Researcher: The target is an FCD domain-containing protein from Promineifilum sp., with this sequence: VHGKATVINDYWQQGGLNVLSKLVEHPRHLPPDFVEQLLEVRLHLAPAYTRAAVERAGGEVAAFLANASELEPDAPAAFAHFDWQLHHWLTICSGNPIYTLILNGFRGFYEDVARRYFAPAPARHLSARFYGDLRATAELGDGARAEQLCRDVMRASIGVWRAAGRDEYECEAASMPATEE

The starting nanobody, numbered sequentially along the chain, is: EVQLVESGGGLVQPGGSLRLSCAASGVTGSVLAMGWFRQAPGKGREFVATHVDFDGLDRTNYADSVKGRFTISRDNAGNSVYLQMNSLRAEDTAVYYCLFRVSLDSSGVLSRPYWGQGTQVTVSS

This is the structural model for those sequences.
């Protein structure tokens, strides 16, 4: 079969953001690496819109984060919902509506993934520390530090996801070798 | 253009109470953030209280120095924000400014801050 006929999933090569939104409505059909690949894109976008939000509206970012210390430490669903709302708010505060449109394409899906992500305590501990550090940074309007904090936590979250997803992926894909630690 | 009118300032004895009001007009989008800041003579503008109303949830934050004594509230029907100030102290003396931020009609992003002109609060025995 020619390369054009073997260019599998033409919608991956030809589709736009509307296709991406439709794909996440049916998550059981997503390839195994999809969430990790999405997190890699988030690693590039989230530090930027977080910096912009803190520079434009640091006080409002800090106000949103003020209640983060009240999250129940053992409640993955509460963390998932709060994390969605935080990123949504950061894009609104950033002043660039394209960030908001991109993030909204994942409404619902983000929380479903985040519930799995926050199931292990290390994920919740990592984000709780980030929320506190970001609040303090936002109060000062320090965009450069906000960008670095966000980049660091986004990078660390990929590692946490890989560790948790290894077990889940192994159960779903029996052909994947078990990784012993 | 969003315009803010503050009221309710005045002179009060220590331990007394005041209620500040701020009415917004010209709002064409959703009000996403409302707050109070204050500025004492010779000092910079200091955060007092902020309310963020976003995505069906309310978030309220207070400066540590006023927590437990001050309460921010809003009137959904009138686009007004209030600051109830109880147990007032001399160090609460300042000009108090309200702040609104709205969702811009054209893009949905958070607007620049709209500030009122300020109302004087003086706590003196």
């Amino acid at each position: 079969v020619h390369g054009k006929a073997t260019v599998i999933n033409d919608y991956w090569q030809q589709g736009g953001l509307n296709v991406l939104s439709k794909l996440v409505e049916h998550p059981r059909h997503l390839p195994p690496d999809f969430v990790e690949q999405l997190l890699e894109v988030r690693l590039h976008l989230a530090p930027a819109y977080t910096r912009a939000a803190v520079e434009r509206a640091g006080g409002e970012v800090a106000a949103f984060l003020a209640n983060a210390s009240e999250l129940e430490p053992d409640a993955p669903a509460a963390f998932a919902h709060f994390d969605w709302q935080l990123h949504h708010w950061l894009t609104i505060c950033s002043g660039n509506p394209i960030y908001t449109l991109i993030l909204n394409g994942f409404r619902g899906f983000y929380e479903d993934v985040a519930r799995r992500y926050f199931a292990p305590a290390p994920a919740r501990h990592l984000s709780a520390r980030f929320y506190g550090d970001l609040r303090a940074t936002a109060e000062l309007g320090d965009g450069a530090r906000a960008e670095q904090l966000c980049r660091d936590v986004m990078r660390a979250s990929i590692g946490v996801w890989r560790a948790a997803g290894r077990d889940e992926y192994e159960c779903e894909a029996a052909s994947m070798p078990a990784t012993e630690e | 253009e969003v315009q803010l009118v503050e009221s309710g300032g005045g002179l009060v004895q220590p331990g007394g109470s005041l209620r500040l009001s701020c009415a917004a007009s010209g709002v064409t989008g959703s009000v996403l953030a409302m707050g109070w800041f204050r500025q004492a003579p010779g000092k910079g503008r200091e955060f007092v209280a902020t309310h963020v109303d976003f995505d069906g949830l309310d978030r309220t934050n207070y400066a540590d120095s006023v927590k437990g004594r001050f309460t921010i509230s809003r009137d959904n029907a009138g686009n007004s924000v209030y600051l109830q100030m109880n147990s007032l102290r001399a160090e609460d003396t300042a000009v108090y400014y309200c702040l609104f931020r709205v969702s811009l009609d054209s893009s949905g992003v958070l607007s620049r801050p709209y500030w009122g002109q300020g109302t004087q609060v003086t706590v003196s025995s």

Modeller: Every structure and binding outcome here is a computed prediction, and none comes from an assay.

Researcher: Any binding penalty from Arg101→Asn with Val109→Ser, both in CDR3? Arg101 makes a salt bridge with the target's Glu60, touches Ala57 and hydrogen-bonds to the Arg56 backbone. Val109 rests on the target's Gly95 and Pro97.

Modeller: Yes, a large predicted penalty, with no reliable binding position. Losing the positive charge or the nonpolar contact could each be responsible. The starting sequence remains the working design.

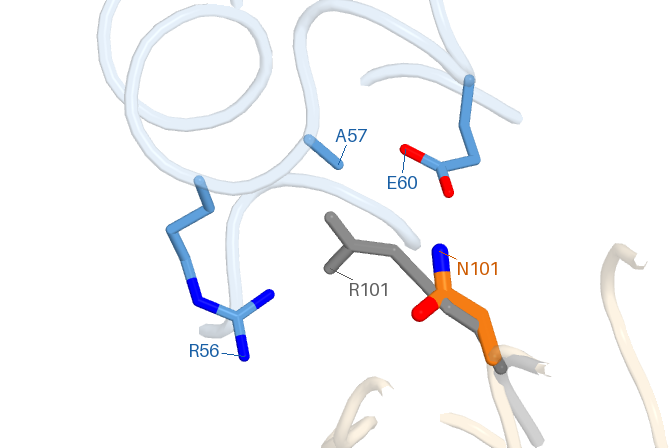
Arg101→Asn overlaid on the earlier pose near target Arg56, Ala57 and Glu60, with the old side chain gray, the new one orange and the target blue. These views use one predicted model apiece and draw its polar contacts as dashes; only those that persist from model to model count as bonds in the text.

Researcher: Before I put Arg101→Lys with Leu110→Val on the order sheet, does the pair hurt binding? Leu110, also in CDR3, touches the target's Glu60, Ile92 and Cys93, and its backbone hydrogen-bonds to Arg56 and Ile92.

Modeller: Yes, predicted binding suffers badly and the placement is uncertain. Lysine keeps the charge but lacks arginine's broad hydrogen-bonding tip, while valine has less reach than leucine. Either might matter.

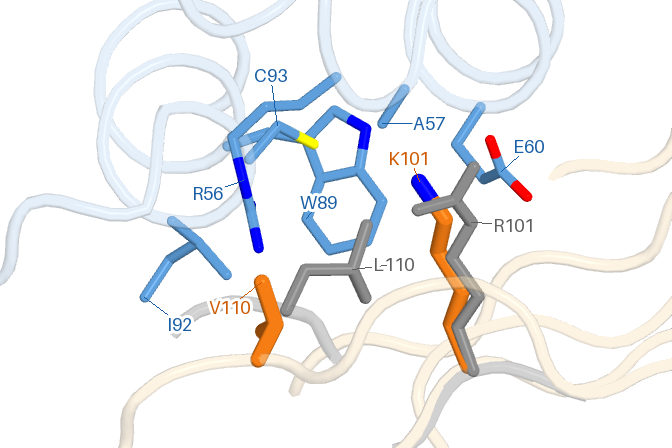
Arg101→Lys and Leu110→Val overlaid on the earlier pose near target Glu60, Ile92 and Cys93.

Researcher: Could Arg101→His with Leu110→Trp weaken the interaction? Both old residues touch the target's Glu60.

Modeller: Yes, it likely weakens it greatly, and no convincing complex is predicted. Histidine is short and mostly neutral, and tryptophan may crowd the site, but their effects can't be separated.

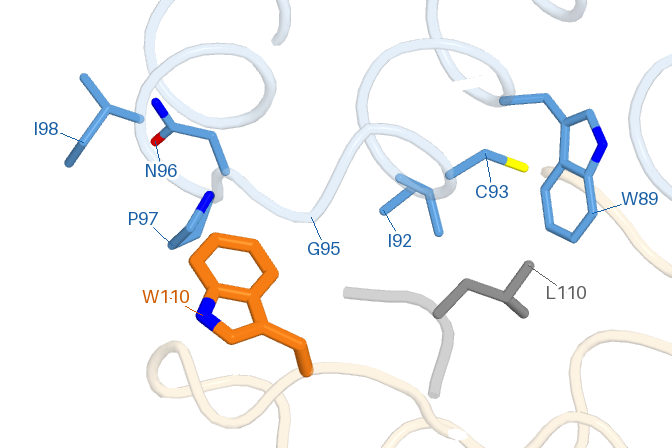
Leu110→Trp overlaid on the earlier pose near target Ile92, Cys93 and Pro97.

Researcher: In CDR2, Leu57 touches the target's Gln85, and Arg59 lies against its Phe64 and Phe82. Any penalty from Leu57→His with Arg59→Ile?

Modeller: Yes, a heavy predicted one, leaving the binding position in doubt. Arginine can lie along aromatic rings in a way short, branched isoleucine can't, though the more polar histidine may contribute too.

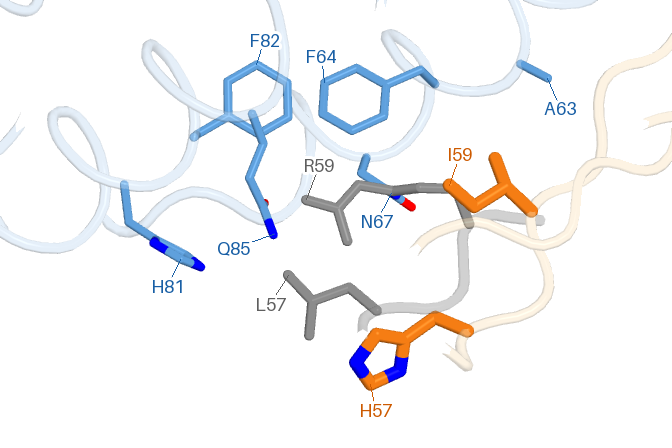
Leu57→His and Arg59→Ile near target Phe64, Phe82 and Gln85.

Researcher: Before I order Phe54→Ser with Arg101→Thr, do they hurt? Phe54 in CDR2 sits against the target's His88, Trp89 and Ile92, and Arg101 pairs with Glu60.

Modeller: Yes, binding is predicted to suffer severely, with no dependable fit. Small polar side chains probably replace neither the ring's buried surface nor the salt bridge.

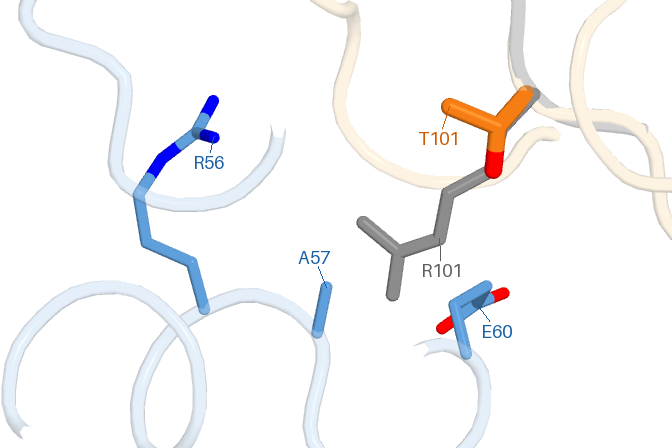
Arg101→Thr overlaid on the earlier pose near target Arg56, Ala57 and Glu60.

Researcher: Could Thr50→Arg with Arg101→His weaken the interaction? Thr50 in CDR2 touches the target's Ala63, near Arg101's partner Glu60.

Modeller: Yes, much weaker binding is expected, and the complex is poorly defined. The new arginine doesn't appear to make up for the lost one, and it may be too bulky beside Ala63.

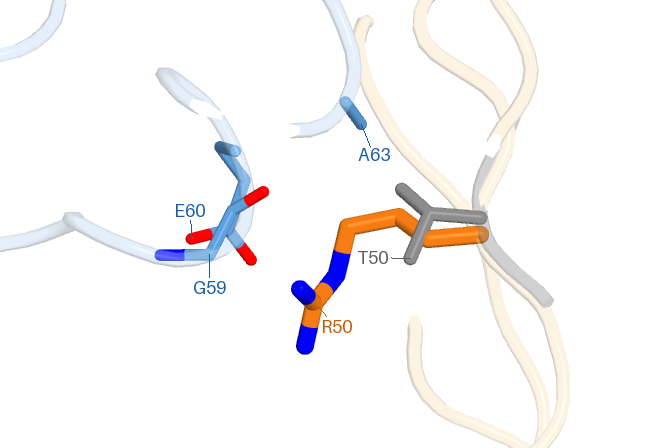
Thr50→Arg near target Gly59, Glu60 and Ala63.

Researcher: Any penalty from Arg59→Glu alone, where the arginine meets the target's Phe64 and Phe82?

Modeller: Yes, a large predicted penalty, without a trustworthy placement. Aromatic faces tend to favor positive groups over negative ones, so reversing the charge is a plausible cause.

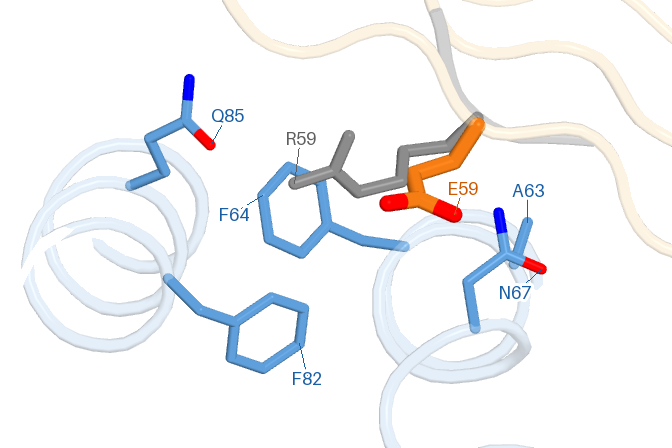
Arg59→Glu overlaid on the earlier pose near target Phe64 and Phe82.

Researcher: Before Leu32→Phe with Phe54→Gln goes on the order sheet, does it hurt? Leu32 in CDR1 and Phe54 both touch the target's Trp89.

Modeller: Yes, predicted binding falls sharply and no clear arrangement emerges. Glutamine may cover this patch poorly, or a ring at 32 may not fit.

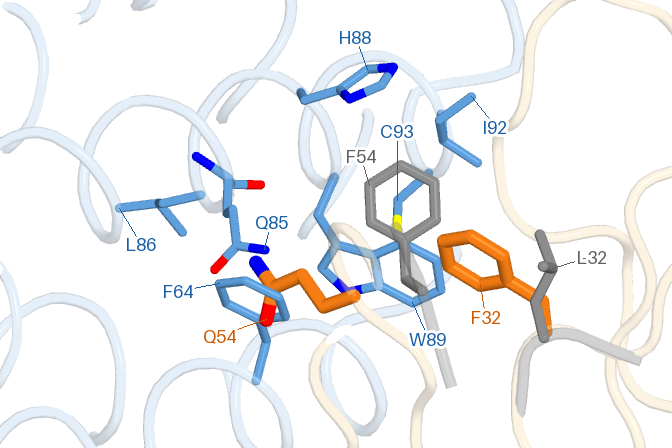
Leu32→Phe and Phe54→Gln overlaid on the earlier pose near target His88, Trp89 and Ile92.

Researcher: Could Arg59→Tyr weaken the interaction? It puts a ring where arginine meets the target's two phenylalanines.

Modeller: Yes, it likely weakens it a great deal, and the predicted position is unreliable. Aromatic character apparently doesn't substitute for a flexible, positively charged chain.

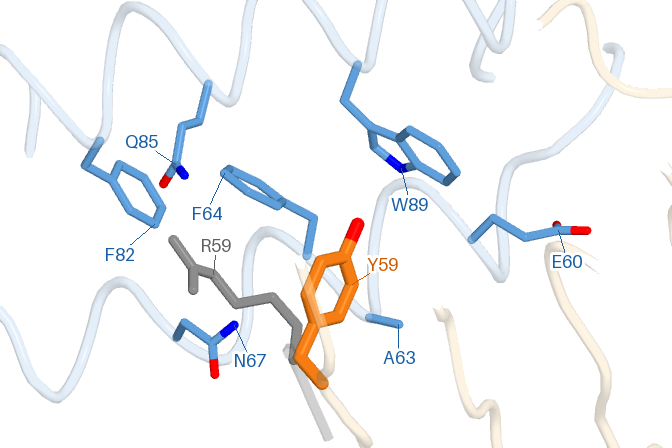
Arg59→Tyr near target Phe64, Phe82 and Trp89.

Researcher: Any penalty from Arg59→Ile by itself at that same spot, with Leu57 left alone?

Modeller: Yes, a large predicted penalty, though this variant does settle on the target. Isoleucine touches Ala63, Phe64 and Asn67 but loses Phe82. Nonpolar contact seems not to compensate for the missing reach or charge.

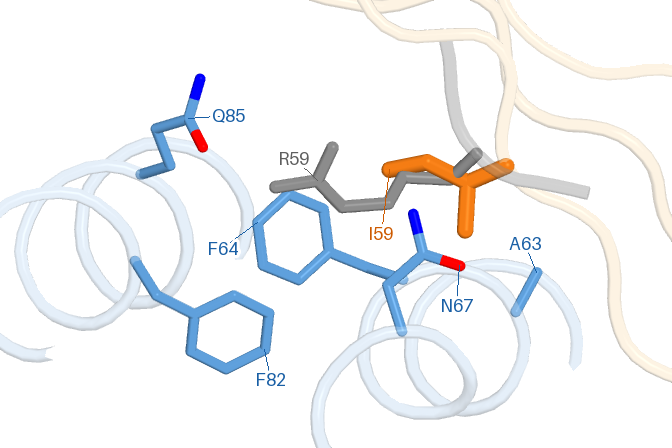
Arg59→Ile near target Ala63, Phe64, Asn67 and Phe82.

Researcher: Before I order Arg101→Tyr alone, does it hurt? The arginine engages the target's Arg56, Ala57 and Glu60.

Modeller: Yes, predicted binding suffers greatly, with no credible placement. This step isolates position 101, and suggests that its salt bridge and backbone hydrogen bond anchor the binder. None of the replacements so far is carried forward.

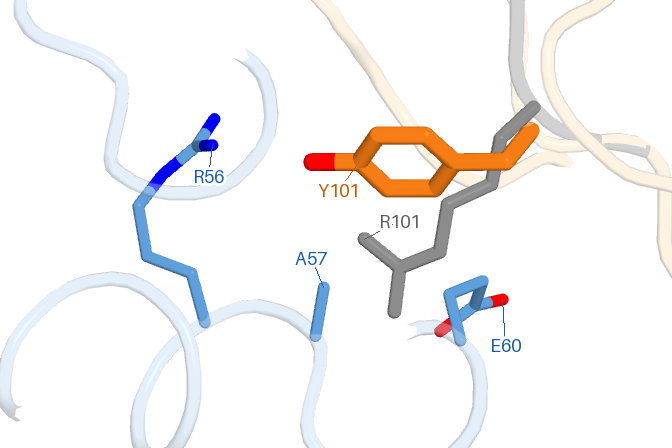
Arg101→Tyr overlaid on the earlier pose near target Arg56, Ala57 and Glu60.

Researcher: Could Val52→Ile with Asp53→Asn in CDR2 weaken the interaction? Val52 touches the target's Trp89, while Asp53 has no consistent contact.

Modeller: Unlikely; it is predicted to strengthen it. Ile52 keeps Trp89 and reaches Phe64, and the binder's Phe54 picks up the target's Gln85. Asn53 makes no lasting contact either. Isoleucine's extra carbon may fill space between the aromatic rings, but removing a negative charge could also help. Both replacements enter the working design.

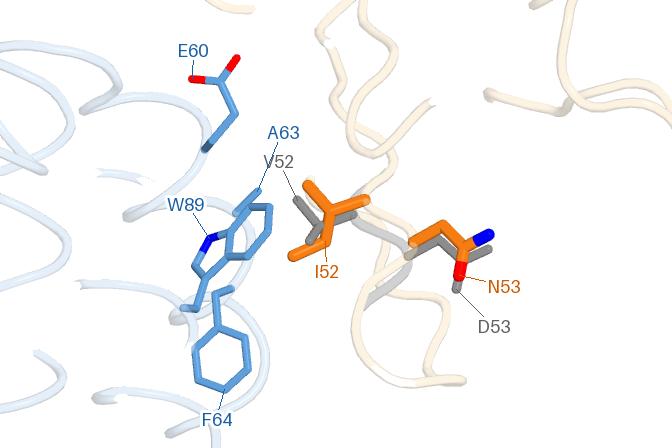
Val52→Ile and Asp53→Asn near target Phe64 and Trp89.

Researcher: Any penalty from Ser111→Thr in CDR3? The serine only grazes the target's Arg56.

Modeller: None; it's a large predicted bonus. Thr111 rests against the target's Ile92, and the binder shifts. Its Ala33 moves from Glu60 to Trp89, and framework Phe37 meets Gly59 and Glu60. Phe54 loses Gln85, and Arg59 loses Phe64. Threonine's added methyl suits a nonpolar neighbor, although the gain may owe much to the repositioning. The working design keeps it.

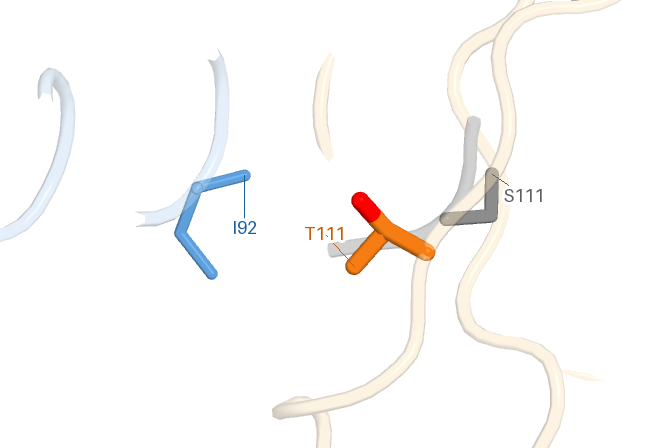
Ser111→Thr beside target Ile92, with the old binder overlaid on the new pose.

Researcher: Before I put Pro113→Arg on the order sheet, does it hurt? This CDR3 proline just brushes the target's Glu60.

Modeller: No, it's essentially neutral in the prediction. Arg113 forms a salt bridge with Glu60, touches Ala57 and hydrogen-bonds to the target's Arg56 backbone, yet those contacts bring no clear gain. Perhaps it duplicates Arg101's job, or losing proline's rigidity offsets the benefit. Pro113 stays.

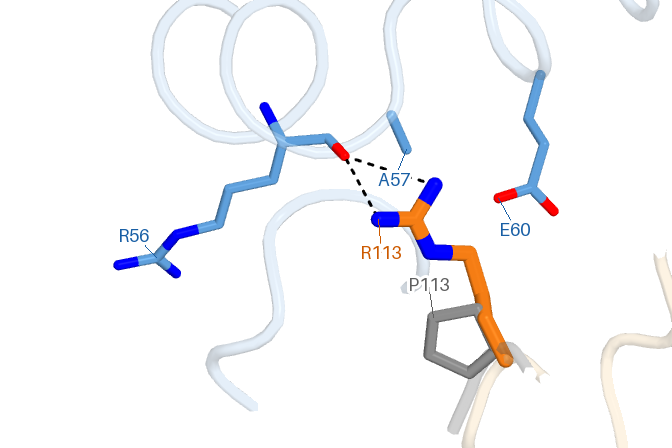
Pro113→Arg near target Arg56, Ala57 and Glu60.

Researcher: Could Ala33→Pro in CDR1 weaken the interaction? The alanine now touches the target's Trp89.

Modeller: Yes, it likely weakens it severely, and the predicted complex becomes uncertain. Proline restricts the backbone and removes its hydrogen-bond donor, which may distort this end of the loop. The working design is unchanged.

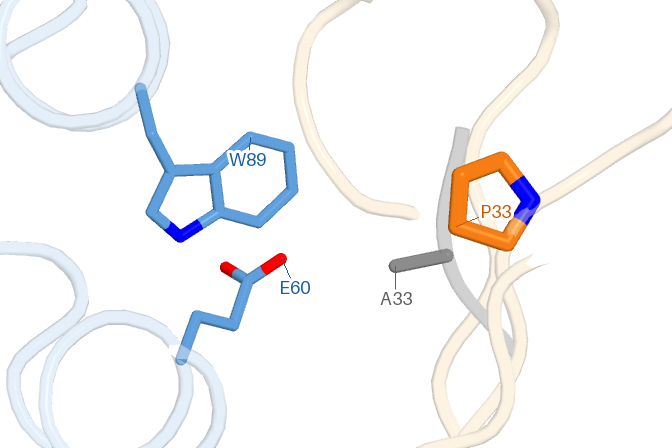
Ala33→Pro overlaid on the earlier pose near target Glu60 and Trp89.

Researcher: Any penalty from Ala33→Leu with Arg59→Lys? Ala33 meets the target's Trp89, and Arg59 now lies against its Asn67.

Modeller: None; it's a predicted bonus. Leu33 spans Trp89 and Glu60, while Lys59 keeps Asn67 and adds a salt bridge with the target's Glu70. Leucine plausibly fills more space without proline's backbone constraint, and lysine preserves a long, positive side chain. Neither can take the credit alone, and both are kept.

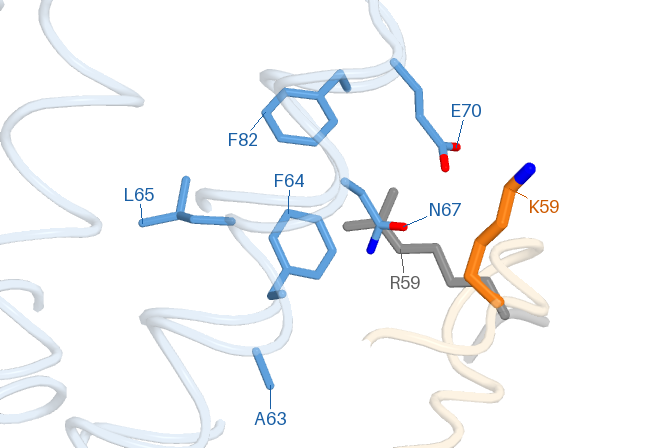
Arg59→Lys near target Phe64, Asn67 and Glu70.

Researcher: Which design comes out best overall?

Modeller: The one carrying Ala33→Leu, Val52→Ile, Asp53→Asn, Arg59→Lys and Ser111→Thr. It is predicted to bind far better than the start, with a well-defined interface: EVQLVESGGGLVQPGGSLRLSCAASGVTGSVLLMGWFRQAPGKGREFVATHINFDGLDKTNYADSVKGRFTISRDNAGNSVYLQMNSLRAEDTAVYYCLFRVSLDSSGVLTRPYWGQGTQVTVSS

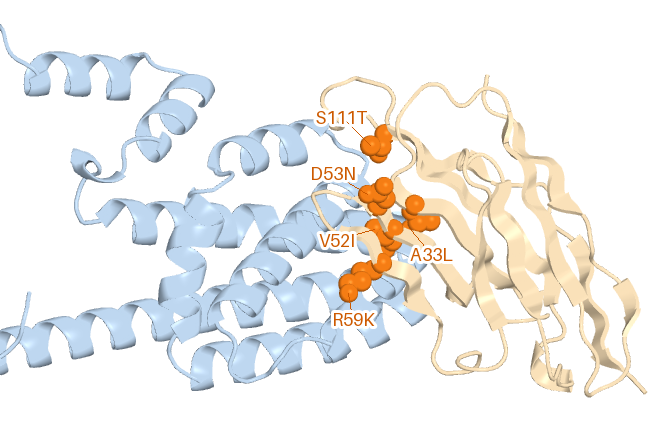
The whole final complex, with the target pale blue, the binder pale orange and the side chains that differ from the start as orange spheres.

Researcher: So what does this target want from a binder?

Modeller: The predictions favor nonpolar cover for its helical face, together with well-placed charges. The binder's Leu32, Leu33 and Phe54 gather around the target's Trp89, and Phe54 and Thr111 cover Ile92. Ile52 and Leu57 meet the target's Phe64, while Val109 and Leu110 meet Pro97. Framework Phe37 and Phe47 lie over the target helix around Gly59.

For charge, they favor arginine at binder position 101, facing the target's Glu60, and a long, positive side chain at 59, where lysine reaches Glu70. The binder's Asp55 and Asp64 also pair with the target's Arg107 and Arg135, though neither aspartate is varied here.

They argue against replacing Arg101, putting glutamate, tyrosine or isoleucine at 59, or placing proline at 33. Polar replacements for Phe54 also look risky, but appear only alongside other changes. An additional arginine at 113 offers no clear predicted benefit, whereas the improving steps all include a somewhat larger side chain adding nonpolar contact.